The surface that this antibody Fv covered had two parts: a stretch at the target's N terminus, running from a loop into a short strand, and a helix leading to the C terminus, where valines alternated with basic residues. The target was a phage tail assembly protein from Bacillota.

Target sequence: MPQSNEYLIQFKKPYTFEGNEHTEVDLSNLENLTTGDLIRADGQFGESGQFAVMNEMTTGYACILAAKATGKPVEFFQQLPAVEGVKVKRVVMGFFNA

Starting design: VH: QVQLVQSGAEVKKPGASVKVSCKAFGYTFTRHFIHWVRQAPGQGLEWVGWIRPRNGNTNYAQKFQGRVTMTRDTSISTAYMELSRLRSDDTAVYYCARYNIVDGLLDIWGQGTMVTVSS VL: DIQMTQSPSSVSASVGDRVTIACRASESIFDFLNWYQQRPGKAPQLLIYAADLLESGVPSRFSGSGSGTDFTLTINSLQPEDFATYYCQQDHHGRVTFGGGTKLEIK

Co-folded model of the target and the binder:
Amino acid sequence: MPQSNEYLIQFKKPYTFEGNEHTEVDLSNLENLTTGDLIRADGQFGESGQFAVMNEMTTGYACILAAKATGKPVEFFQQLPAVEGVKVKRVVMGFFNA
Amino acid sequence: QVQLVQSGAEVKKPGASVKVSCKAFGYTFTRHFIHWVRQAPGQGLEWVGWIRPRNGNTNYAQKFQGRVTMTRDTSISTAYMELSRLRSDDTAVYYCARYNIVDGLLDIWGQGTMVTVSS
Amino acid sequence: DIQMTQSPSSVSASVGDRVTIACRASESIFDFLNWYQQRPGKAPQLLIYAADLLESGVPSRFSGSGSGTDFTLTINSLQPEDFATYYCQQDHHGRVTFGGGTKLEIK
């Protein structure tokens, strides 16, 4: 059964990051991000050399917001297997854009 | 328990409109998109569109653009689908379903509403 | 939009048989393919998600496989309650597409 927490992503295979094994990530703290967090995310996205007309529509920006919501380094999300990264983007885009 | 309960069967003449309701129980209505899917007798499943209860935004399959309107009333946790200018080939069971965004799937379905369009 | 081609459209089988149902996407959808079971007169129910993960309460005789464009649902040792119609489904930016369905009938 898909989990009732729509912000919880359970990885299909364990994910190793910085020597530690991870089986899930919970994005529920997206609901607690402030305008200040969004301003910092915009700045971080610009500093990475990434550019888009609508930052919130990009995978790169989604990783930055996920990092801010979880307290994890942005690299945690950037290094995910593509299939898991798509889930992160779906959650962030659902929260932010739809 | 989580469930979606739909309004009862409707019989309509061609050219009329129908409005089907879908009431949500057991979860936070505004946290999930509601999709509408129909099934003509003996046929497969056909996606009609979705509504986001949080803000009322919609997205319709091109086939239904201009004829379908999806709305909701968050105070009673109810979504609606209205289909206008009915034709005999709109005869179908219409389902509402709750969307799970992580896996891109429909995890809870209403019981279905039979809409019959006959001349 | 992504087209989903499902085959066969129907199959007759006996209790105890092994049945395989195929679903093909017009372009890669990674493993974001879901399977639903629909019994006569009932709403569809989620059976398998993410190509090969069983929904809670689904018997282990059901299995899914595939990635990219080609996907398979297999039922080992068919039971009387398995005679139903099966649909594959994908989601592309919230726009849902179903396969045409496979009706599994008792022989």

Every structure here was modelled, and every effect on binding is a prediction rather than a measurement. Numbering is sequential along each chain. Binder residues carry VH or VL, and unmarked residues belong to the target. Each variant was built on the best design so far, the template, and compared with it.

## Variant 1: VL 31

Introduced into the binder, VL p.Asp31Leu lowered the predicted affinity. This CDR-L1 aspartate had formed a salt bridge with Lys12. The leucine could not be placed reliably, but it has no charge to offer a lysine, which probably explains the setback.

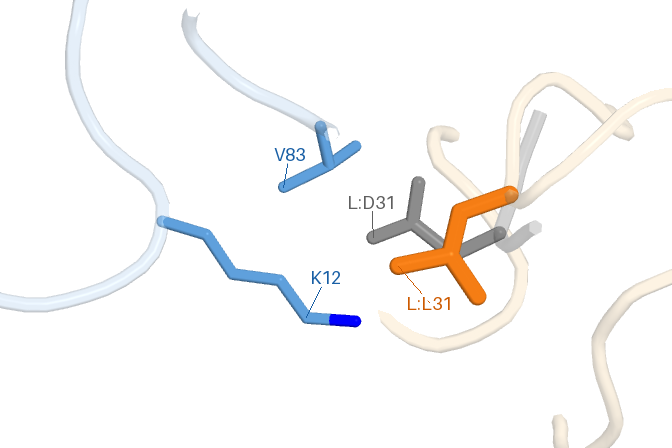
VL p.Asp31Leu is shown with the old side chain in gray, the new one in orange, and target residues Lys12 and Val83 in blue. Only one of the repeated predictions is pictured each time, with dashes for its possible hydrogen bonds; some don't hold up in repeat predictions, and the text doesn't count them.

## Variant 2: VH 33 and VL 52

VH p.Phe33Leu with VL p.Asp52Pro: a worse binder, by prediction. The CDR-H1 phenylalanine had rested against Ala98, and the CDR-L2 aspartate had made a second salt bridge to Lys12. Neither replacement was modelled with confidence, and either could have been responsible.

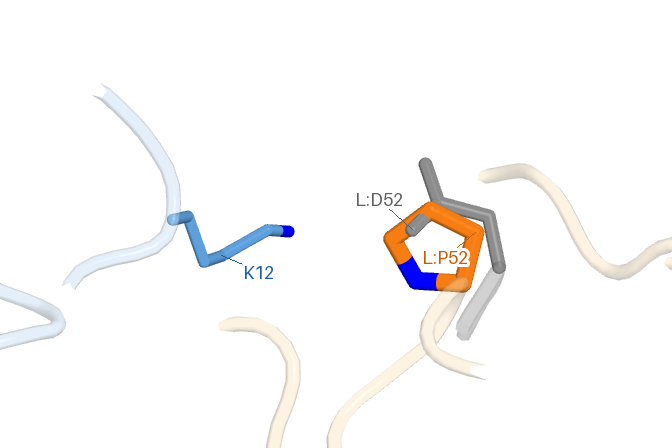
VL p.Asp52Pro appears beside target Lys12.

## Variant 3: VL 32

Carrying VL p.Phe32Asp, the Fv was expected to bind more weakly than the template. The CDR-L1 ring had lain along the helix, touching Val83, Val86, Lys87 and Arg90. The aspartate's placement was uncertain, but a carboxylate may have been costly to bury beside two valines, even with basic residues nearby.

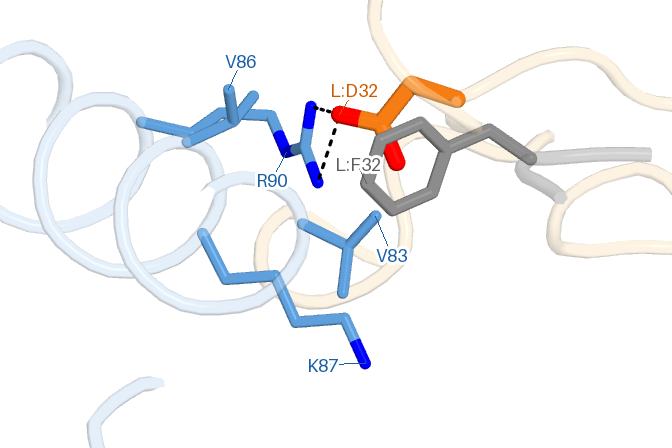
VL p.Phe32Asp is drawn with target Val83, Val86, Lys87 and Arg90.

## Variant 4: VH 32

The computed effect of VH p.His32Arg was improved target engagement. Both side chains packed against Glu6 from CDR-H1, and elsewhere VL Phe30 picked up Ala82. Arginine's dependable positive charge plausibly suited the glutamate better than a mostly neutral histidine did. This variant replaced the starting design as the template.

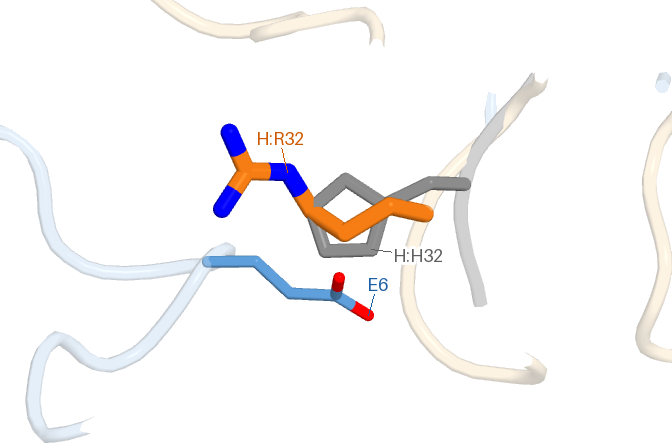
VH p.His32Arg is shown next to target Glu6.

## Variant 5: VH 100 and 103

Introduced together, VH p.Asn100His and VH p.Asp103Tyr raised the predicted affinity. In CDR-H3, the asparagine had made no lasting contact, and the aspartate had only grazed Lys87 and Arg90. Both new rings settled against Met1, as did VH Leu105, while VL Phe30 let go of Ala82 and Val86. Aromatic rings pair well with methionine, so enclosing the N terminus may have helped, though neither mutation was tested alone. Both entered the template.

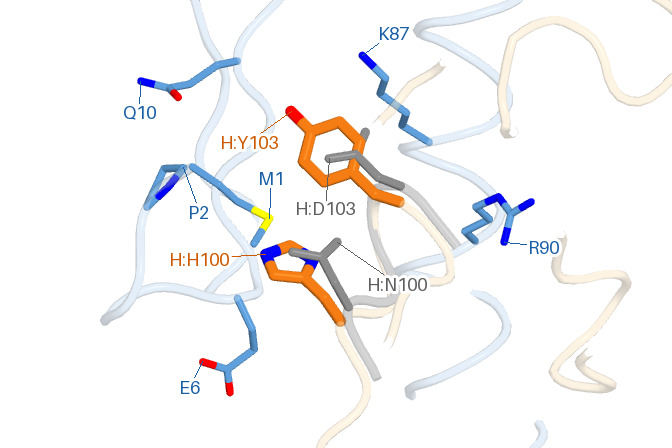
VH p.Asn100His and VH p.Asp103Tyr appear among target Met1, Pro2, Glu6, Gln10, Lys87 and Arg90.

## Variant 6: VH 32 and VL 91

VH p.Arg32Ile with VL p.Asp91Glu: a poorer binder in the model. Isoleucine hardly reached Glu6, where arginine had packed, while the longer acid in CDR-L3 kept the salt bridge to Arg90 but lost a backbone hydrogen bond to it. CDR-H3 also traded contacts with Met1 for Pro2 and Gln3. The cost could not be assigned to either mutation, and neither was kept.

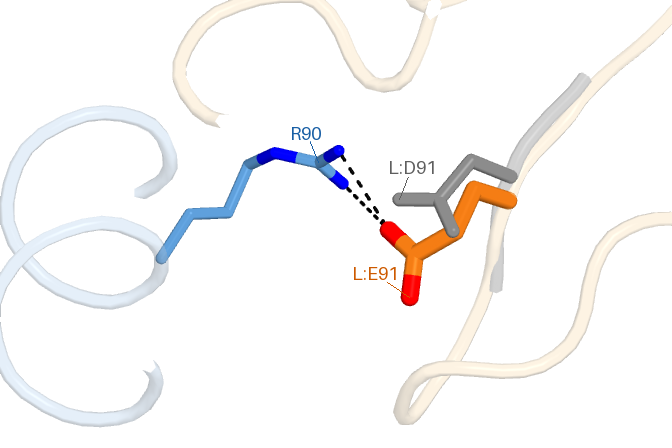
VL p.Asp91Glu is drawn beside target Arg90.

## Variant 7: VH 31

Carrying VH p.Arg31Lys, the Fv was predicted to bind no differently. The CDR-H1 arginine had formed salt bridges with Glu6 and Glu31, whereas lysine only brushed them. Perhaps a nearby positive charge was enough, or those bridges were worth little. The template stood.

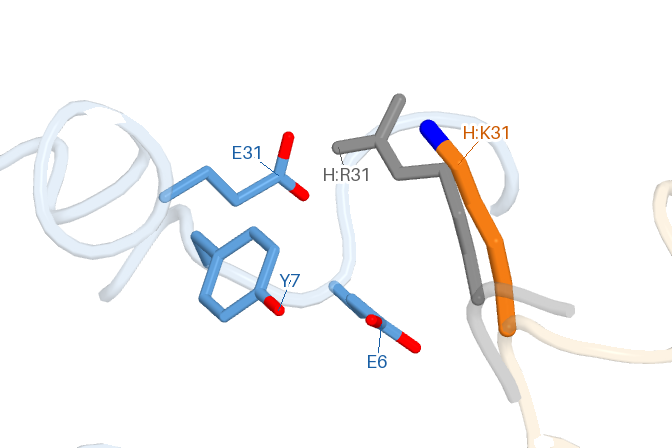
VH p.Arg31Lys is shown with target Glu6, Tyr7 and Glu31.

## Variant 8: VH 99

With VH p.Tyr99Phe, modelled engagement was comparable to the template's. The CDR-H3 tyrosine had scarcely touched Arg90, and phenylalanine made no steady contact, so the hydroxyl apparently contributed little. Tyrosine stayed.

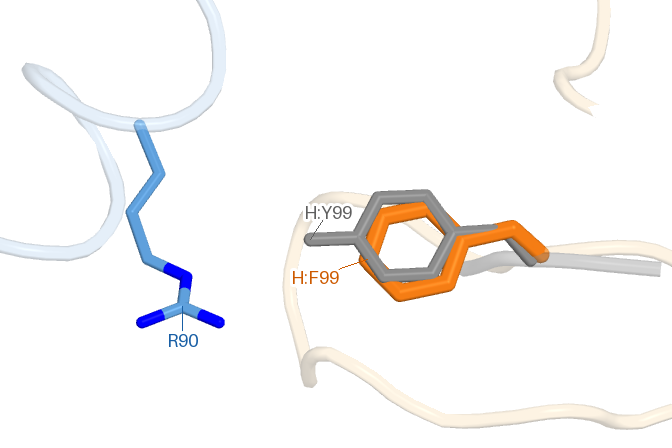
VH p.Tyr99Phe appears with target Arg90.

## Variant 9: VH 52 and 102

Introduced as a pair, VH p.Arg52Gly and VH p.Val102Trp left the predicted affinity about the same. Glycine gave up the CDR-H2 arginine's hydrogen bonds to the backbone of Gly94, Phe95 and Ala98. In CDR-H3, tryptophan kept valine's contacts with Ile9 and Lys87, added Glu6, Leu8, Gln10 and Val91, and hydrogen-bonded to the Glu6 backbone. A gain may have offset a loss, or neither mattered much. The pair was set aside.

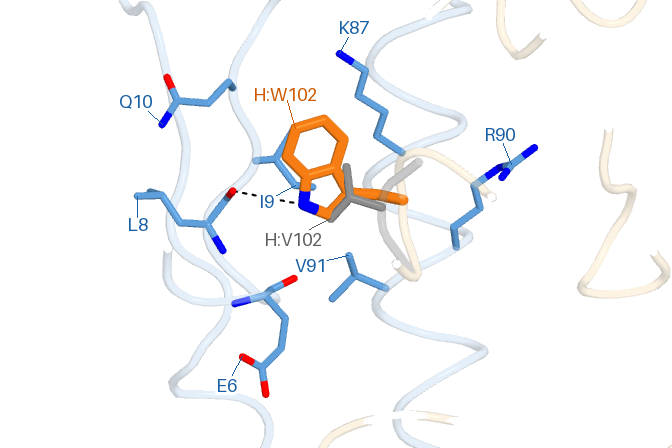
VH p.Val102Trp is drawn among target Glu6, Leu8, Ile9, Gln10, Lys87, Arg90 and Val91.

## Variant 10: VH 104

VH p.Gly104Asn: a weaker binder, as computed. The CDR-H3 glycine had made only glancing contact with Arg90. Asparagine packed against that arginine and hydrogen-bonded to it, while VL Asp91 lost its salt bridge there. A side chain may have crowded the site or strained a loop that needed glycine, which was retained.

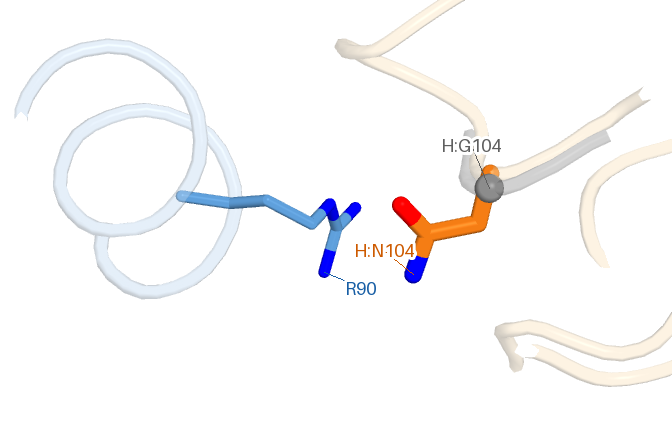
VH p.Gly104Asn is shown beside target Arg90.

## Variant 11: VL 32

Carrying VL p.Phe32Ser, the Fv was predicted to bind more strongly. The ring's packing against Val86, Lys87 and Arg90 gave way to a hydrogen bond with Arg90. VH Ile101 and VH Val102 reached Tyr7, and the latter also Val91, although the VL Asp91 salt bridge was lost. A small neutral residue may have let CDR-H3 settle closer, without the burial cost of the aspartate tried earlier. Serine joined the template.

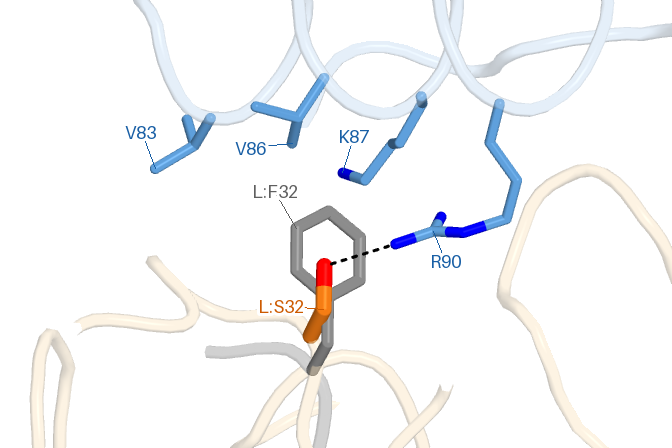
VL p.Phe32Ser appears with target Val83, Val86, Lys87 and Arg90.

## Variant 12: VH 103

The predicted effect of VH p.Tyr103Trp was reduced engagement. Tyrosine had touched both Met1 and Lys87, but tryptophan held only Lys87. VL Asp31 lost a salt bridge to that lysine, while VL Asp91 regained its own to Arg90. The bulkier ring seemingly fitted less well between the N terminus and the helix, and tyrosine remained.

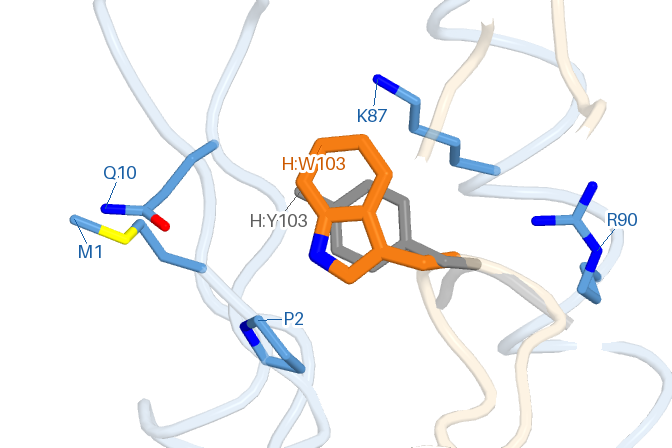
VH p.Tyr103Trp is drawn with target Met1, Pro2, Gln10, Lys87 and Arg90.

## Variant 13: VH 54

Introduced into CDR-H2, VH p.Arg54Val roughly conserved the computed affinity. Arginine had leaned on Phe95, and valine found no stable partner, suggesting that this packing was dispensable. The template was unchanged.

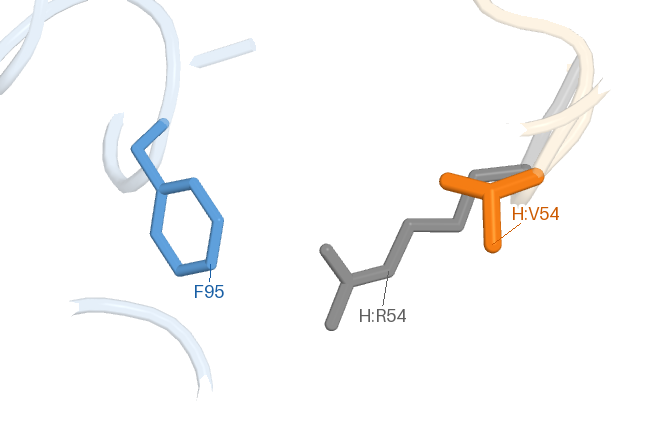
VH p.Arg54Val is shown near target Phe95.

## Variant 14: VH 102

VH p.Val102Ala: a better binder, by prediction. Alanine surrendered valine's packing against Tyr7, Ile9, Lys87 and Val91, kept the backbone hydrogen bond to Arg90, and added a backbone-to-backbone bond with Glu6. VH Arg98 and VH His100 gained hydrogen bonds to the backbones of Gln3 and Pro2, respectively, and VH Arg54 paired with Glu31. Meanwhile VH Arg31 lost its bridge to Glu6, and VH Tyr103 left Met1. The smaller side chain probably let the main chains approach each other, and it was carried forward.

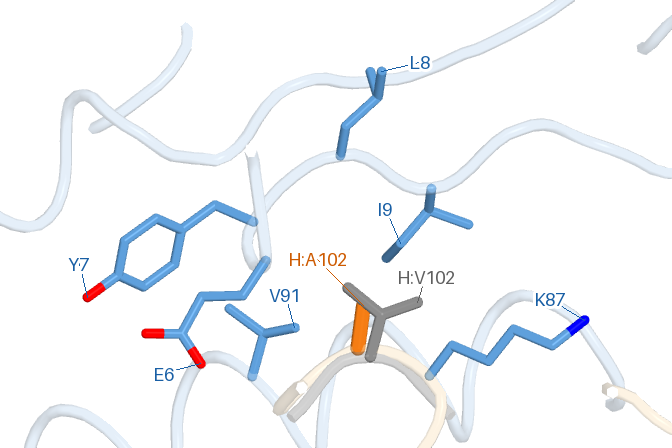
VH p.Val102Ala appears among target Glu6, Tyr7, Leu8, Ile9, Lys87 and Val91.

## Variant 15: VH 57

Carrying VH p.Asn57Tyr, the Fv was expected to bind much like the template. The tyrosine packed against Ala98, which the CDR-H2 asparagine had only skimmed, but extra contact at the target's tip seemed to add little. It was not adopted.

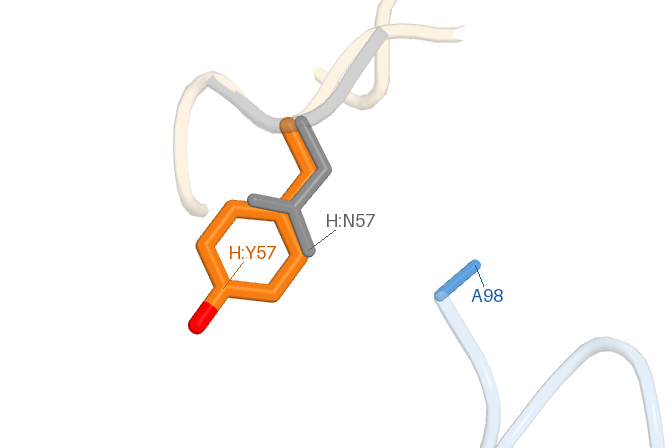
VH p.Asn57Tyr is drawn beside target Ala98.

## The best design and what the target favored

Variant 14 was the best overall, predicted to be far better than the start, with a confidently modelled interface. It combined VH p.His32Arg, VH p.Asn100His, VH p.Val102Ala, VH p.Asp103Tyr and VL p.Phe32Ser.

Final design: VH: QVQLVQSGAEVKKPGASVKVSCKAFGYTFTRRFIHWVRQAPGQGLEWVGWIRPRNGNTNYAQKFQGRVTMTRDTSISTAYMELSRLRSDDTAVYYCARYHIAYGLLDIWGQGTMVTVSS VL: DIQMTQSPSSVSASVGDRVTIACRASESIFDSLNWYQQRPGKAPQLLIYAADLLESGVPSRFSGSGSGTDFTLTINSLQPEDFATYYCQQDHHGRVTFGGGTKLEIK

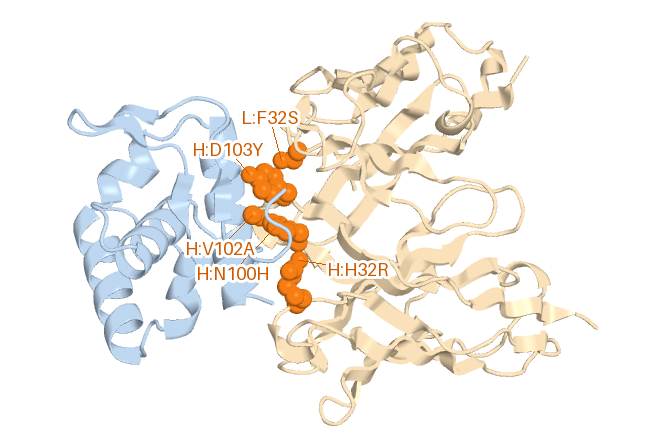
The final complex is shown with the target in pale blue, the binder in pale orange, and side chains that differ from the start as orange spheres.

At the target's N terminus, the predictions favored a close fit by the heavy chain. That meant arginine at VH 32 against Glu6, histidine and tyrosine together at VH 100 and 103 around Met1 and Pro2, and a small alanine at VH 102, where the backbones paired. At Arg90 on the helix, they favored small, uncharged neighbors: serine at VL 32 and glycine at VH 104. Lys12 was met by aspartates at VL 31 and 52, with the clearer evidence for VL 31, while VH Phe33 and CDR-H2 held the C terminus around Ala98.

The predictions argued against removing the acid at VL 31, placing one at VL 32, or adding bulk with tryptophan at VH 103 or asparagine at VH 104. The substitutions tried at VH 31, 54, 57 and 99 made little difference. More side-chain packing was an unreliable guide: at both VL 32 and VH 102, predicted binding improved when a smaller residue gave up packing and gained a hydrogen bond.